The target is a PIN domain-containing protein from the Microgenomates group, and the binder is a 63-residue minibinder.

Target sequence: MGIFLDENFKESVRGKYCLLDNDFLGALFNDNSLFLAMKDLLNDYPFVYDNLTSFEFLRDIYVPSQIVLREKFLSKDLLFPLSDHQEIYTKTQTNALILSKIYAQNNSKLNQKGSASFTDIFLASRLMSLGSKYLLITGNKKDFPNYIFDTKGIITNEEASGALRSYSLLSFDPDKFDKCFKELGGVGN

Starting binder sequence: MEIREYDRTPAGFDRIVQFLVARHPGVVDDPQFKENFGSIELDGESFEEVMRAAVQRAREAQQ

Computed backbone of the complex, before any changes:
Amino acid sequence: MGIFLDENFKESVRGKYCLLDNDFLGALFNDNSLFLAMKDLLNDYPFVYDNLTSFEFLRDIYVPSQIVLREKFLSKDLLFPLSDHQEIYTKTQTNALILSKIYAQNNSKLNQKGSASFTDIFLASRLMSLGSKYLLITGNKKDFPNYIFDTKGIITNEEASGALRSYSLLSFDPDKFDKCFKELGGVGN
Amino acid sequence: MEIREYDRTPAGFDRIVQFLVARHPGVVDDPQFKENFGSIELDGESFEEVMRAAVQRAREAQQ
């Protein structure tokens, strides 16, 4: 059983807050060894989560004792909810609209079906709004494409079940975004 | 739980992919593994082609 990281991973997360997609949040909840290993690697910087992600984390849990366990997990040391200031929320909504158009244009160019959910696009736009001190950890790389985001590292975990799961450490790339945004001008609003 | 590091070079990626696929043969066809693990960039270049080749070599080795 092991966790596999590229040699640059520790330096890439140094001094960064890691925003969690629901799938990685779930992995940390279900695998305490993974949680402790990642906590130690991140030193004093906490994992952060958006309110929409905590909603997803709880949405389909109907057994009361399991709800309580998940709520207690969200309150653990080094797991912090992001604060929702009006300015950041408004910027996140604007970015989500722009990203939706960029994704649609690039899906058409790449002859691909659009698959990103509202929550994926919102999370992507949240990362854009938070700035360079924030990274995203997600197992859903296809919804955070390389034409907007940079892959800074990969976390691969051998689960106790025997399954192998990989997660991408991503940063928002403003230059990539600016290029895509300029190209939208040719598509029309 | 044991953390293992691998080199962030095409050769290092090939070696760790061969190791992981040998232990987990089912991941050769798992889009989640391929999309995430194959998305890493080095010097601004995507390793998608290197990843595809490594997975194909691993698949052939399993036959």

Every structure and every binding effect described here was computed, not measured in a laboratory.

The first mutant carried a single mutation, Tyr6 to Phe, in the binder's first strand. It was predicted to stabilize the complex, and it became the new baseline. Residue 6 kept its backbone hydrogen bonds with target Leu5 and Glu7 and its packing against Leu5 and Asp6, while its contact with target Phe4 dropped out. The only chemical difference is the lost hydroxyl, which had made no hydrogen bond to the target, so a plain aromatic ring probably suits this spot better.

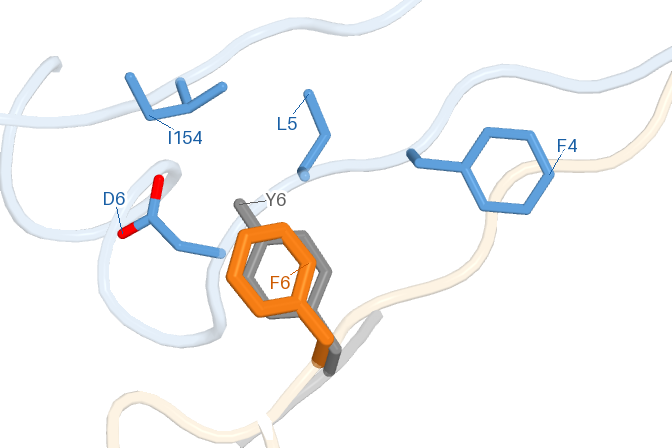
Binder Tyr6 to Phe near target Phe4, Leu5, Asp6 and Ile154, with the old side chain in gray, the new one in orange and the target in blue, as in later close-ups. In every panel, a dashed line is a polar contact in that particular model; the text counts only contacts that most of the models share.

The next mutant changed Gln32 to Glu, in the binder's third helix, and was predicted to destabilize the complex, so the baseline stood. The Gln32 side chain had hydrogen-bonded to the backbone of target Gly139 and Ser166 and lain against Arg165. Glu32 only grazed Gly139 and Asn140. Binder Asn36 picked up a hydrogen bond to the Ser166 backbone, but this seems not to have made up for the bonds lost.

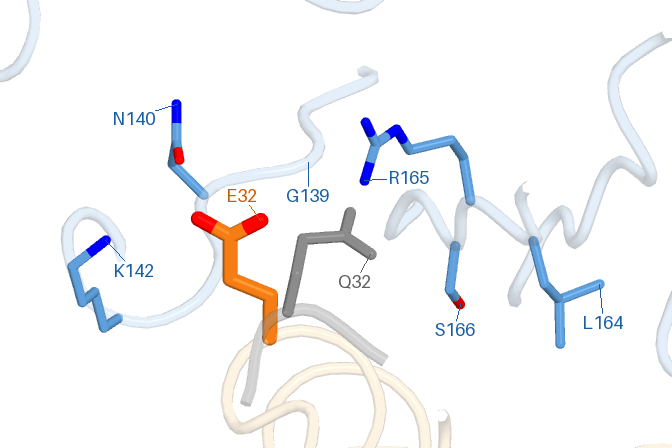
Binder Gln32 to Glu, with target Gly139, Asn140, Lys142, Leu164, Arg165 and Ser166.

Three mutations came together in the following mutant: Glu5 to Val in the first strand, and Gln32 to Glu and Asn36 to Ile in the third helix. The trio was predicted to destabilize the complex, and the baseline was kept. Val5 still touched target Glu7, and Glu32 again lost the hydrogen bonds of Gln32. Asn36 had hydrogen-bonded to the backbone of Gly139 and Lys141 and to Ser168; Ile36 gave that up for packing against Gly139, Ile154, Ser166 and Tyr167. The loss at position 32 may have contributed, as it did alone, but the three effects cannot be separated.

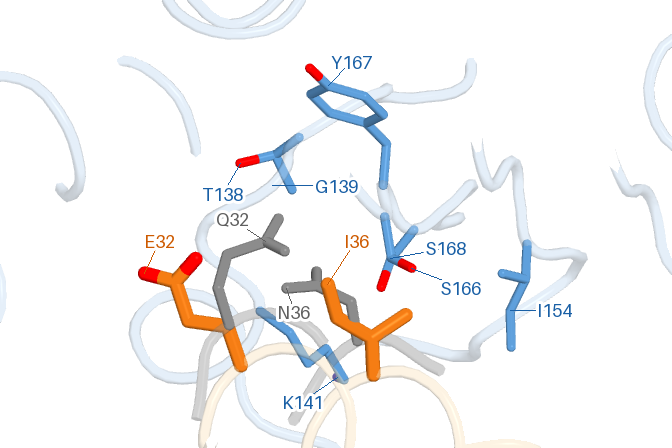
Binder Asn36 to Ile and Gln32 to Glu, near target Thr138, Gly139, Lys141, Ile154, Ser166, Tyr167 and Ser168.

Another triple mutant stayed within the third helix, with Glu35 to Ala, Asn36 to Ile and Phe37 to Tyr. It was predicted to stabilize the complex and became the baseline. Ala35 rested against target Lys141 and Lys142, where Glu35 had met only Lys142. Ile36 made the same nonpolar contacts as before, including Ile154 and Tyr167. Tyr37 stayed against Ile154 and added a hydrogen bond to Thr156. Greasy packing plus one new polar contact may explain the gain, though it belongs to the set and not to any one mutation.

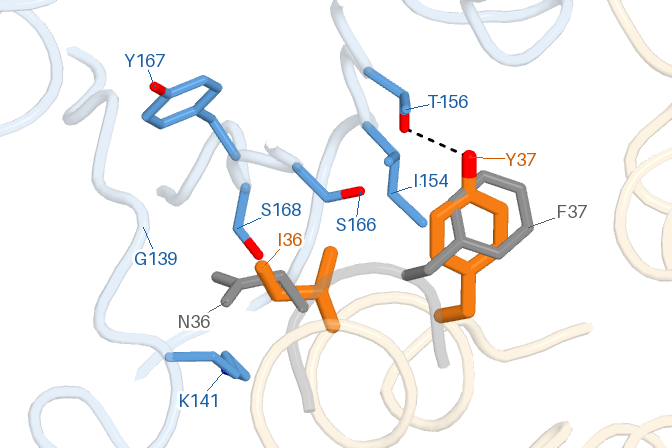
Binder Asn36 to Ile and Phe37 to Tyr, near target Gly139, Lys141, Ile154, Thr156, Ser166, Tyr167 and Ser168.

Attention returned to the first strand with Glu2 to Asp and Phe6 to Trp. This pair was predicted to destabilize the complex strongly, and the baseline was unchanged. In the baseline, Glu2 paired backbone to backbone with target Ile3, and Phe6 did the same with Leu5 and Glu7 while covering Leu5 and Asp6. The mutant could not be placed on the target with any confidence, so its contacts are unknown. Tryptophan's greater bulk may have been hard to fit, but the two mutations were not tested apart.

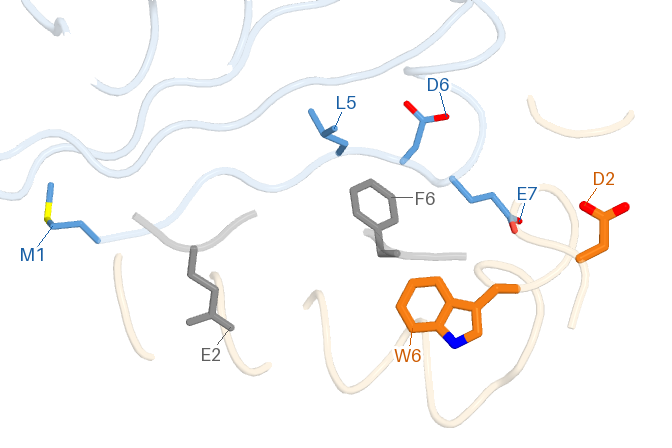
Binder Phe6 to Trp and Glu2 to Asp, laid onto the earlier design's pose beside target Met1, Leu5, Asp6 and Glu7.

The third helix was then altered at three places: Gln32 to Asn, Phe33 to Gln and Tyr37 to Pro. The mutant was predicted to destabilize the complex strongly, and it was not carried forward. By this stage Gln32 merely brushed Gly139, whereas Phe33 packed against target Leu164 and Tyr37 held Ile154 and Thr156. No reliable placement emerged for the mutant. Proline tends to disrupt helices, and glutamine is a polar stand-in for a buried ring; either could have contributed.

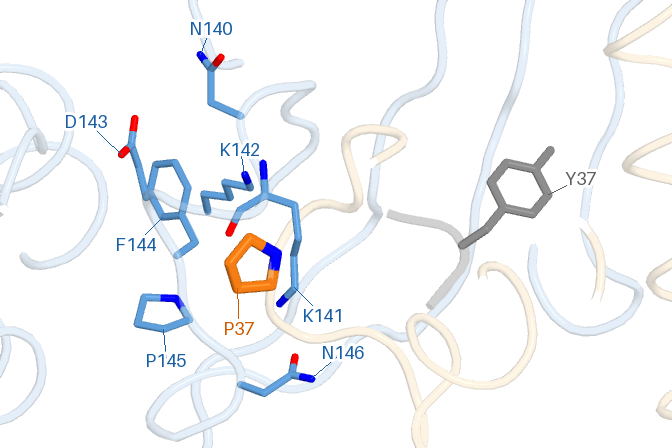
Binder Tyr37 to Pro, laid onto the earlier design's pose near target Asn140, Lys141, Lys142, Asp143, Phe144, Pro145 and Asn146.

A single mutation followed, Arg8 to Phe, in the loop after the first strand. It was predicted to destabilize the complex strongly, leaving the baseline in place. Arg8 had formed a salt bridge with target Asp6, its side chain had hydrogen-bonded to the Lys152 backbone, and it had touched Glu7 and Asn8. Phe8 kept only its contact with Asp6 and its own backbone's hydrogen bond to Glu7. An uncharged ring cannot replace a positive charge beside an acidic residue, which is the likely reason.

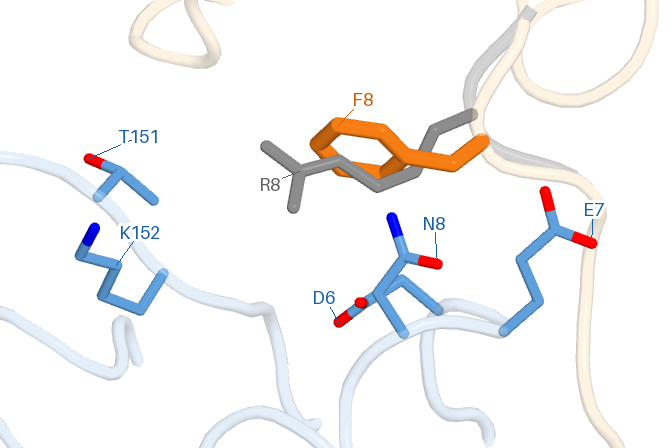
Binder Arg8 to Phe, with target Asp6, Glu7, Asn8, Thr151 and Lys152.

The next mutant combined Met1 to Thr, Glu2 to His and His24 to Phe, the last in the loop after the first helix. It was predicted to destabilize the complex strongly, and the baseline remained. Met1 had sat against target Gly2, Ile3 and Ser33, Glu2 had paired with Ile3, and the His24 side chain had hydrogen-bonded to Glu158 and the Gly162 backbone while resting on Leu164. The mutant's position on the target was too uncertain to read. Phenylalanine cannot make histidine's hydrogen bonds, but the blame cannot be assigned among the three.

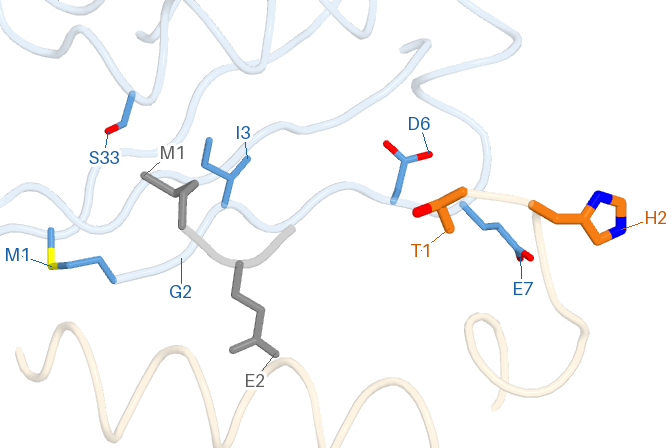
Binder Met1 to Thr and Glu2 to His, laid onto the earlier design's pose near target Met1, Gly2, Ile3, Asp6, Glu7 and Ser33.

Two neighbors at the start of the third helix changed next, Pro31 to Met and Gln32 to Tyr. Together they were predicted to destabilize the complex strongly, so the baseline held. The contacts do not explain this: Pro31 had only skimmed target Lys142, and Gln32 only Gly139. The model gave no trustworthy arrangement for the mutant.

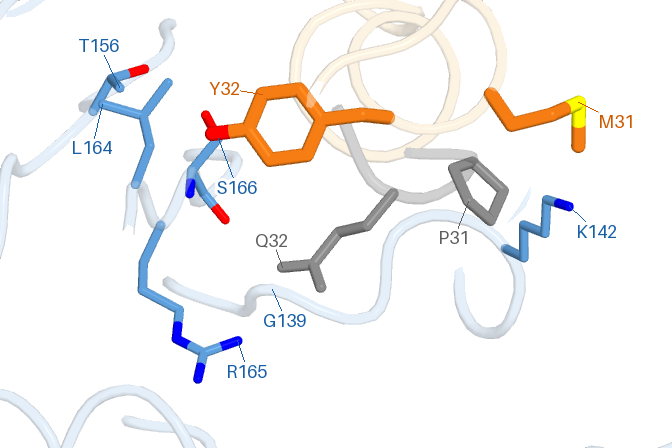
Binder Gln32 to Tyr and Pro31 to Met, laid onto the earlier design's pose near target Gly139, Lys142, Thr156, Leu164, Arg165 and Ser166.

Phe19 to His in the first helix, His24 to Arg in the loop and Ile36 to Asn in the third helix made up the following mutant. It was predicted to destabilize the complex strongly and was set aside. Phe19 had packed against target Phe4, His24 had bonded to Glu158 and Gly162, and Ile36 had covered Ile154 and Tyr167. With no dependable pose, the new contacts are unknown. Two nonpolar side chains became polar, a plausible but unisolated cause.

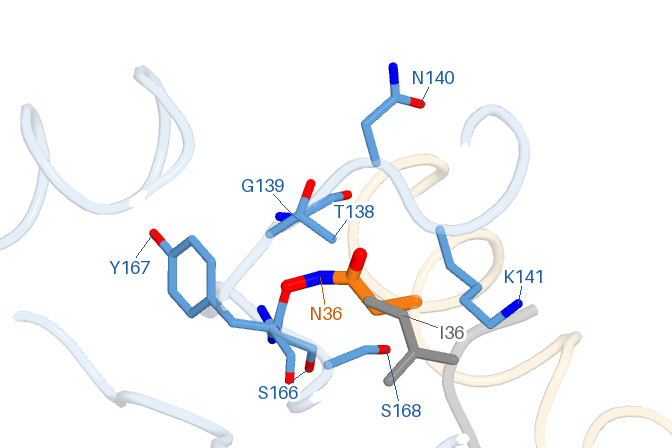
Binder Ile36 to Asn, near target Thr138, Gly139, Asn140, Lys141, Ser166, Tyr167 and Ser168.

Tyr37 to Leu was tested alone and was predicted to destabilize the complex strongly, so Tyr37 stayed in the baseline. Tyr37 had packed on target Ile154 and hydrogen-bonded to Thr156; the mutant could not be docked with confidence. Leucine is greasy enough for Ile154 but has neither the ring nor the hydroxyl, and the lack of one or both probably mattered.

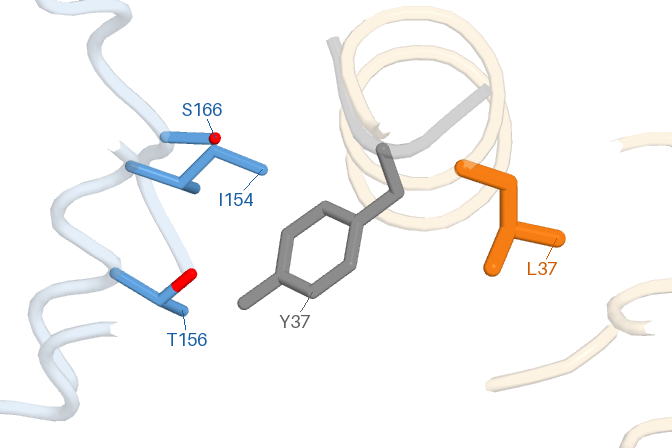
Binder Tyr37 to Leu, near target Ile154, Thr156 and Ser166.

Another lone mutation, Arg23 to Met in the first helix, was also predicted to destabilize the complex strongly, and the baseline was retained. Arg23 had formed a salt bridge with target Glu158. Met23 instead touched Phe4, and a few contacts appeared elsewhere in the third helix. Giving up the charge pair for a nonpolar contact was probably a poor exchange.

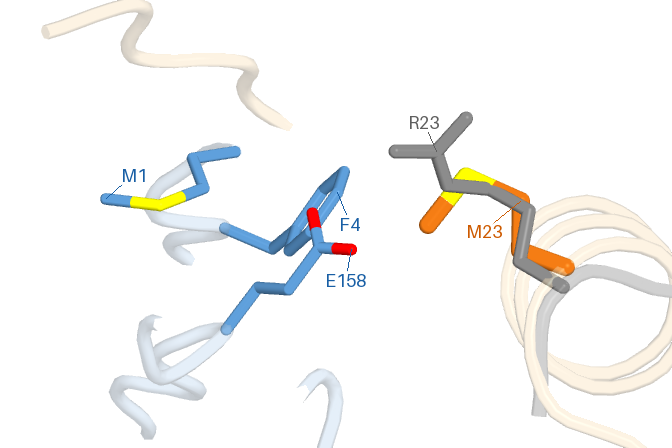
Binder Arg23 to Met, with target Met1, Phe4 and Glu158.

Phe6 to Val in the strand was joined by Leu20 to His in the first helix. The double mutant was predicted to destabilize the complex strongly, and the baseline did not move. Phe6 had covered target Leu5 and Asp6, and Leu20 had packed between Phe4 and Leu164. The pose was again unreliable. Valine is smaller than phenylalanine and histidine more polar than leucine, so a weakened nonpolar contact is a reasonable guess, with the shares unknown.

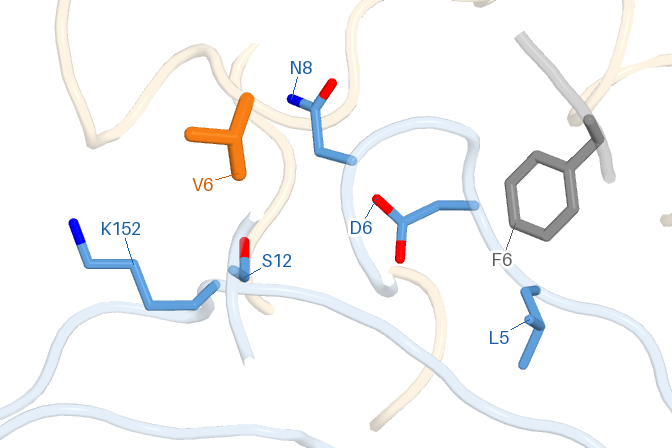
Binder Phe6 to Val, laid onto the earlier design's pose near target Leu5, Asp6, Asn8, Ser12 and Lys152.

His24 to Val tested the loop position by itself and was predicted to destabilize the complex strongly; the baseline kept His24. Val24 still rested on target Leu164 but lost the hydrogen bonds to Glu158 and the Gly162 backbone. Valine's side chain cannot form hydrogen bonds, which probably accounts for the damage.

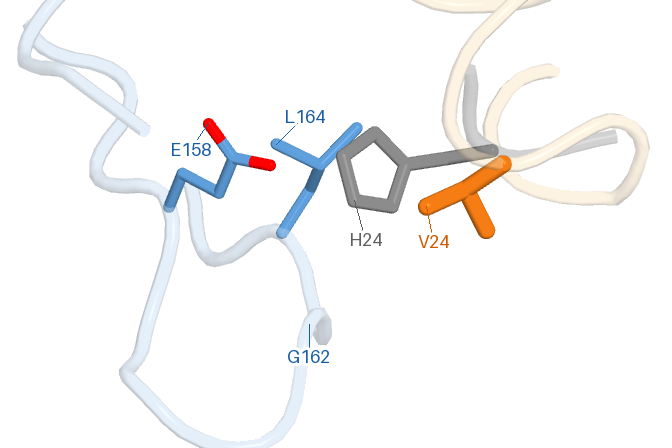
Binder His24 to Val, with target Glu158, Gly162 and Leu164.

The next mutant paired Gln32 to Glu with Ile40 to Leu, in the loop after the third helix. It was predicted to stabilize the complex and became the baseline. Leu40 reached target Gly153 as well as Ile154, the only residue Ile40 had been touching. Glu32 lightly met Gly139 and Asn140. Here Gln32 no longer had the hydrogen bonds that the same mutation had cost earlier, which may be why the change was now tolerated. The gain belongs to the pair.

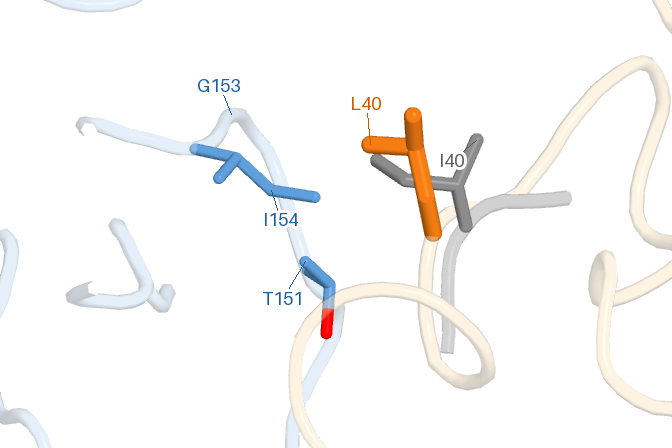
Binder Ile40 to Leu, near target Thr151, Gly153 and Ile154.

Val28 to Ala, in the second helix, was predicted to leave the stability of the complex about the same, and the baseline was not replaced. Neither side chain had a lasting contact with the target, which fits the flat result.

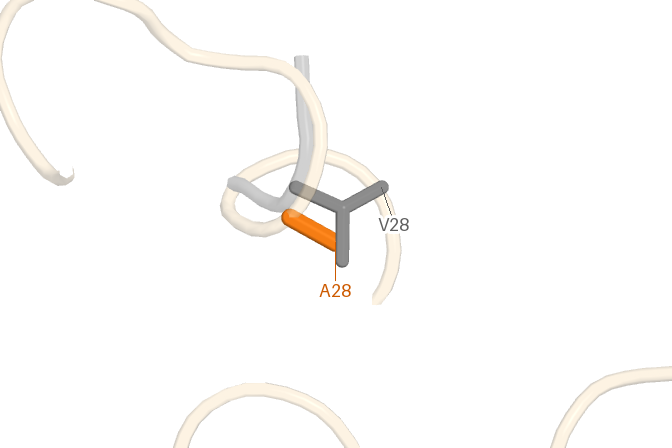
Binder Val28 to Ala, where no target residue lies close enough to be drawn.

Glu2 to Asp and Arg4 to Phe in the first strand were combined with Ser39 to Gln at the end of the third helix. This mutant was predicted to destabilize the complex strongly, and it was dropped. Arg4 had paired backbone to backbone with target Ile3 and Leu5 and lain on Phe4, while Ser39 had touched Lys141 and hydrogen-bonded to Asn146 and Thr151. No credible pose was found. Glutamine is bulkier than serine and may have crowded its site, but nothing separates the three.

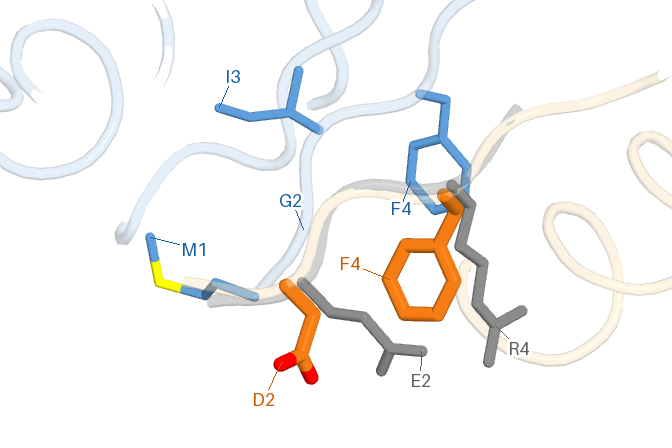
Binder Arg4 to Phe and Glu2 to Asp, near target Met1, Gly2, Ile3 and Phe4.

Glu32 to Gln and Glu41 to Asp formed the next mutant, which was predicted to destabilize the complex, so the baseline stayed. Gln32 gained a hydrogen bond to target Asn140. Asp41, however, lost the salt bridge that Glu41 had made with Lys176, and contacts by Glu5, Arg8 and Phe33 also thinned. Aspartate has the same charge but a shorter side chain, so it may not have reached the lysine.

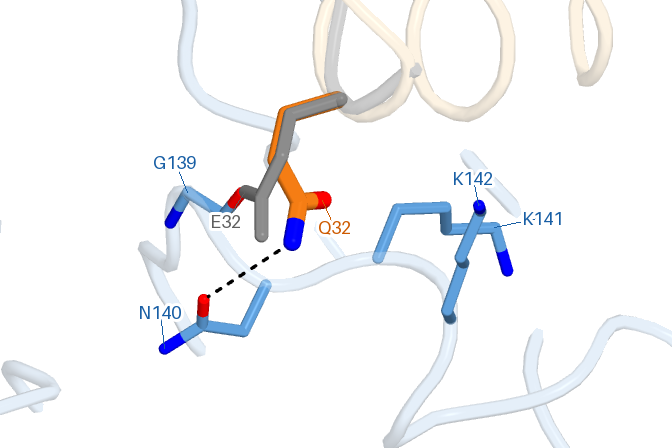
Binder Glu32 to Gln, near target Gly139, Asn140, Lys141 and Lys142.

That was the last mutant. The best design was therefore the one that paired Glu32 with Leu40. It also carried Phe6, Ala35, Ile36 and Tyr37, and it was predicted to be far more stable in complex than the start.

Final binder sequence: MEIREFDRTPAGFDRIVQFLVARHPGVVDDPEFKAIYGSLELDGESFEEVMRAAVQRAREAQQ

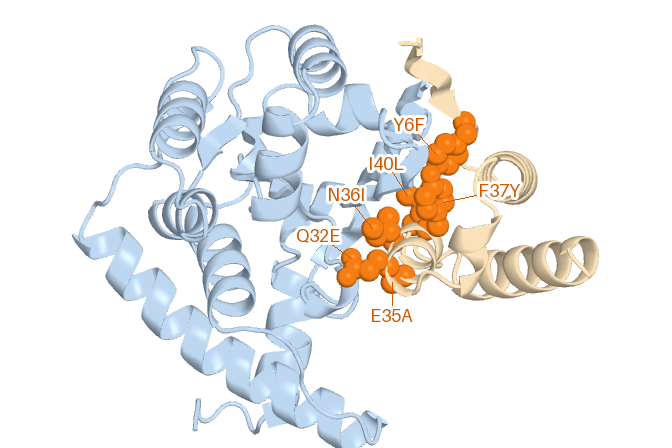
The whole final complex, with the target in pale blue, the binder in pale orange and the side chains that differ from the start as orange spheres.

The predictions favor a binder that lays its first strand along target residues Ile3 to Glu7, with phenylalanine at position 6. Phenylalanine did better than tyrosine there in a direct comparison; tryptophan and valine fared badly, but only alongside other mutations.

Around that strand, the target wants charge and hydrogen bonding at particular points. Arg8 answers Asp6, Arg23 answers Glu158, and His24 bonds to Glu158 and Gly162. Each was replaced alone by a nonpolar residue, with a large predicted loss each time. Glu41, facing Lys176, also looks worth keeping, though its shortening was tested only with a second mutation.

Target Phe4, Ile154 and Leu164 want nonpolar partners. Phe19, Leu20 and Phe33 serve Phe4 and Leu164, and polar replacements appeared only in mutants that did far worse. Ile36, Tyr37 and Leu40 gather at Ile154. Tyrosine at 37 is the best supported, since leucine alone was strongly unfavorable; Ile36 and Leu40 arrived in favorable combinations.

Position 32 depends on its surroundings: glutamate was unfavorable while glutamine held hydrogen bonds, yet acceptable beside Leu40 once those were gone. Position 28, away from the target, tolerated alanine. What the predictions advise against is trading a paired charge for grease, putting polar groups on the nonpolar patches, or placing proline within the third helix, although that last caution rests on a single combined mutant.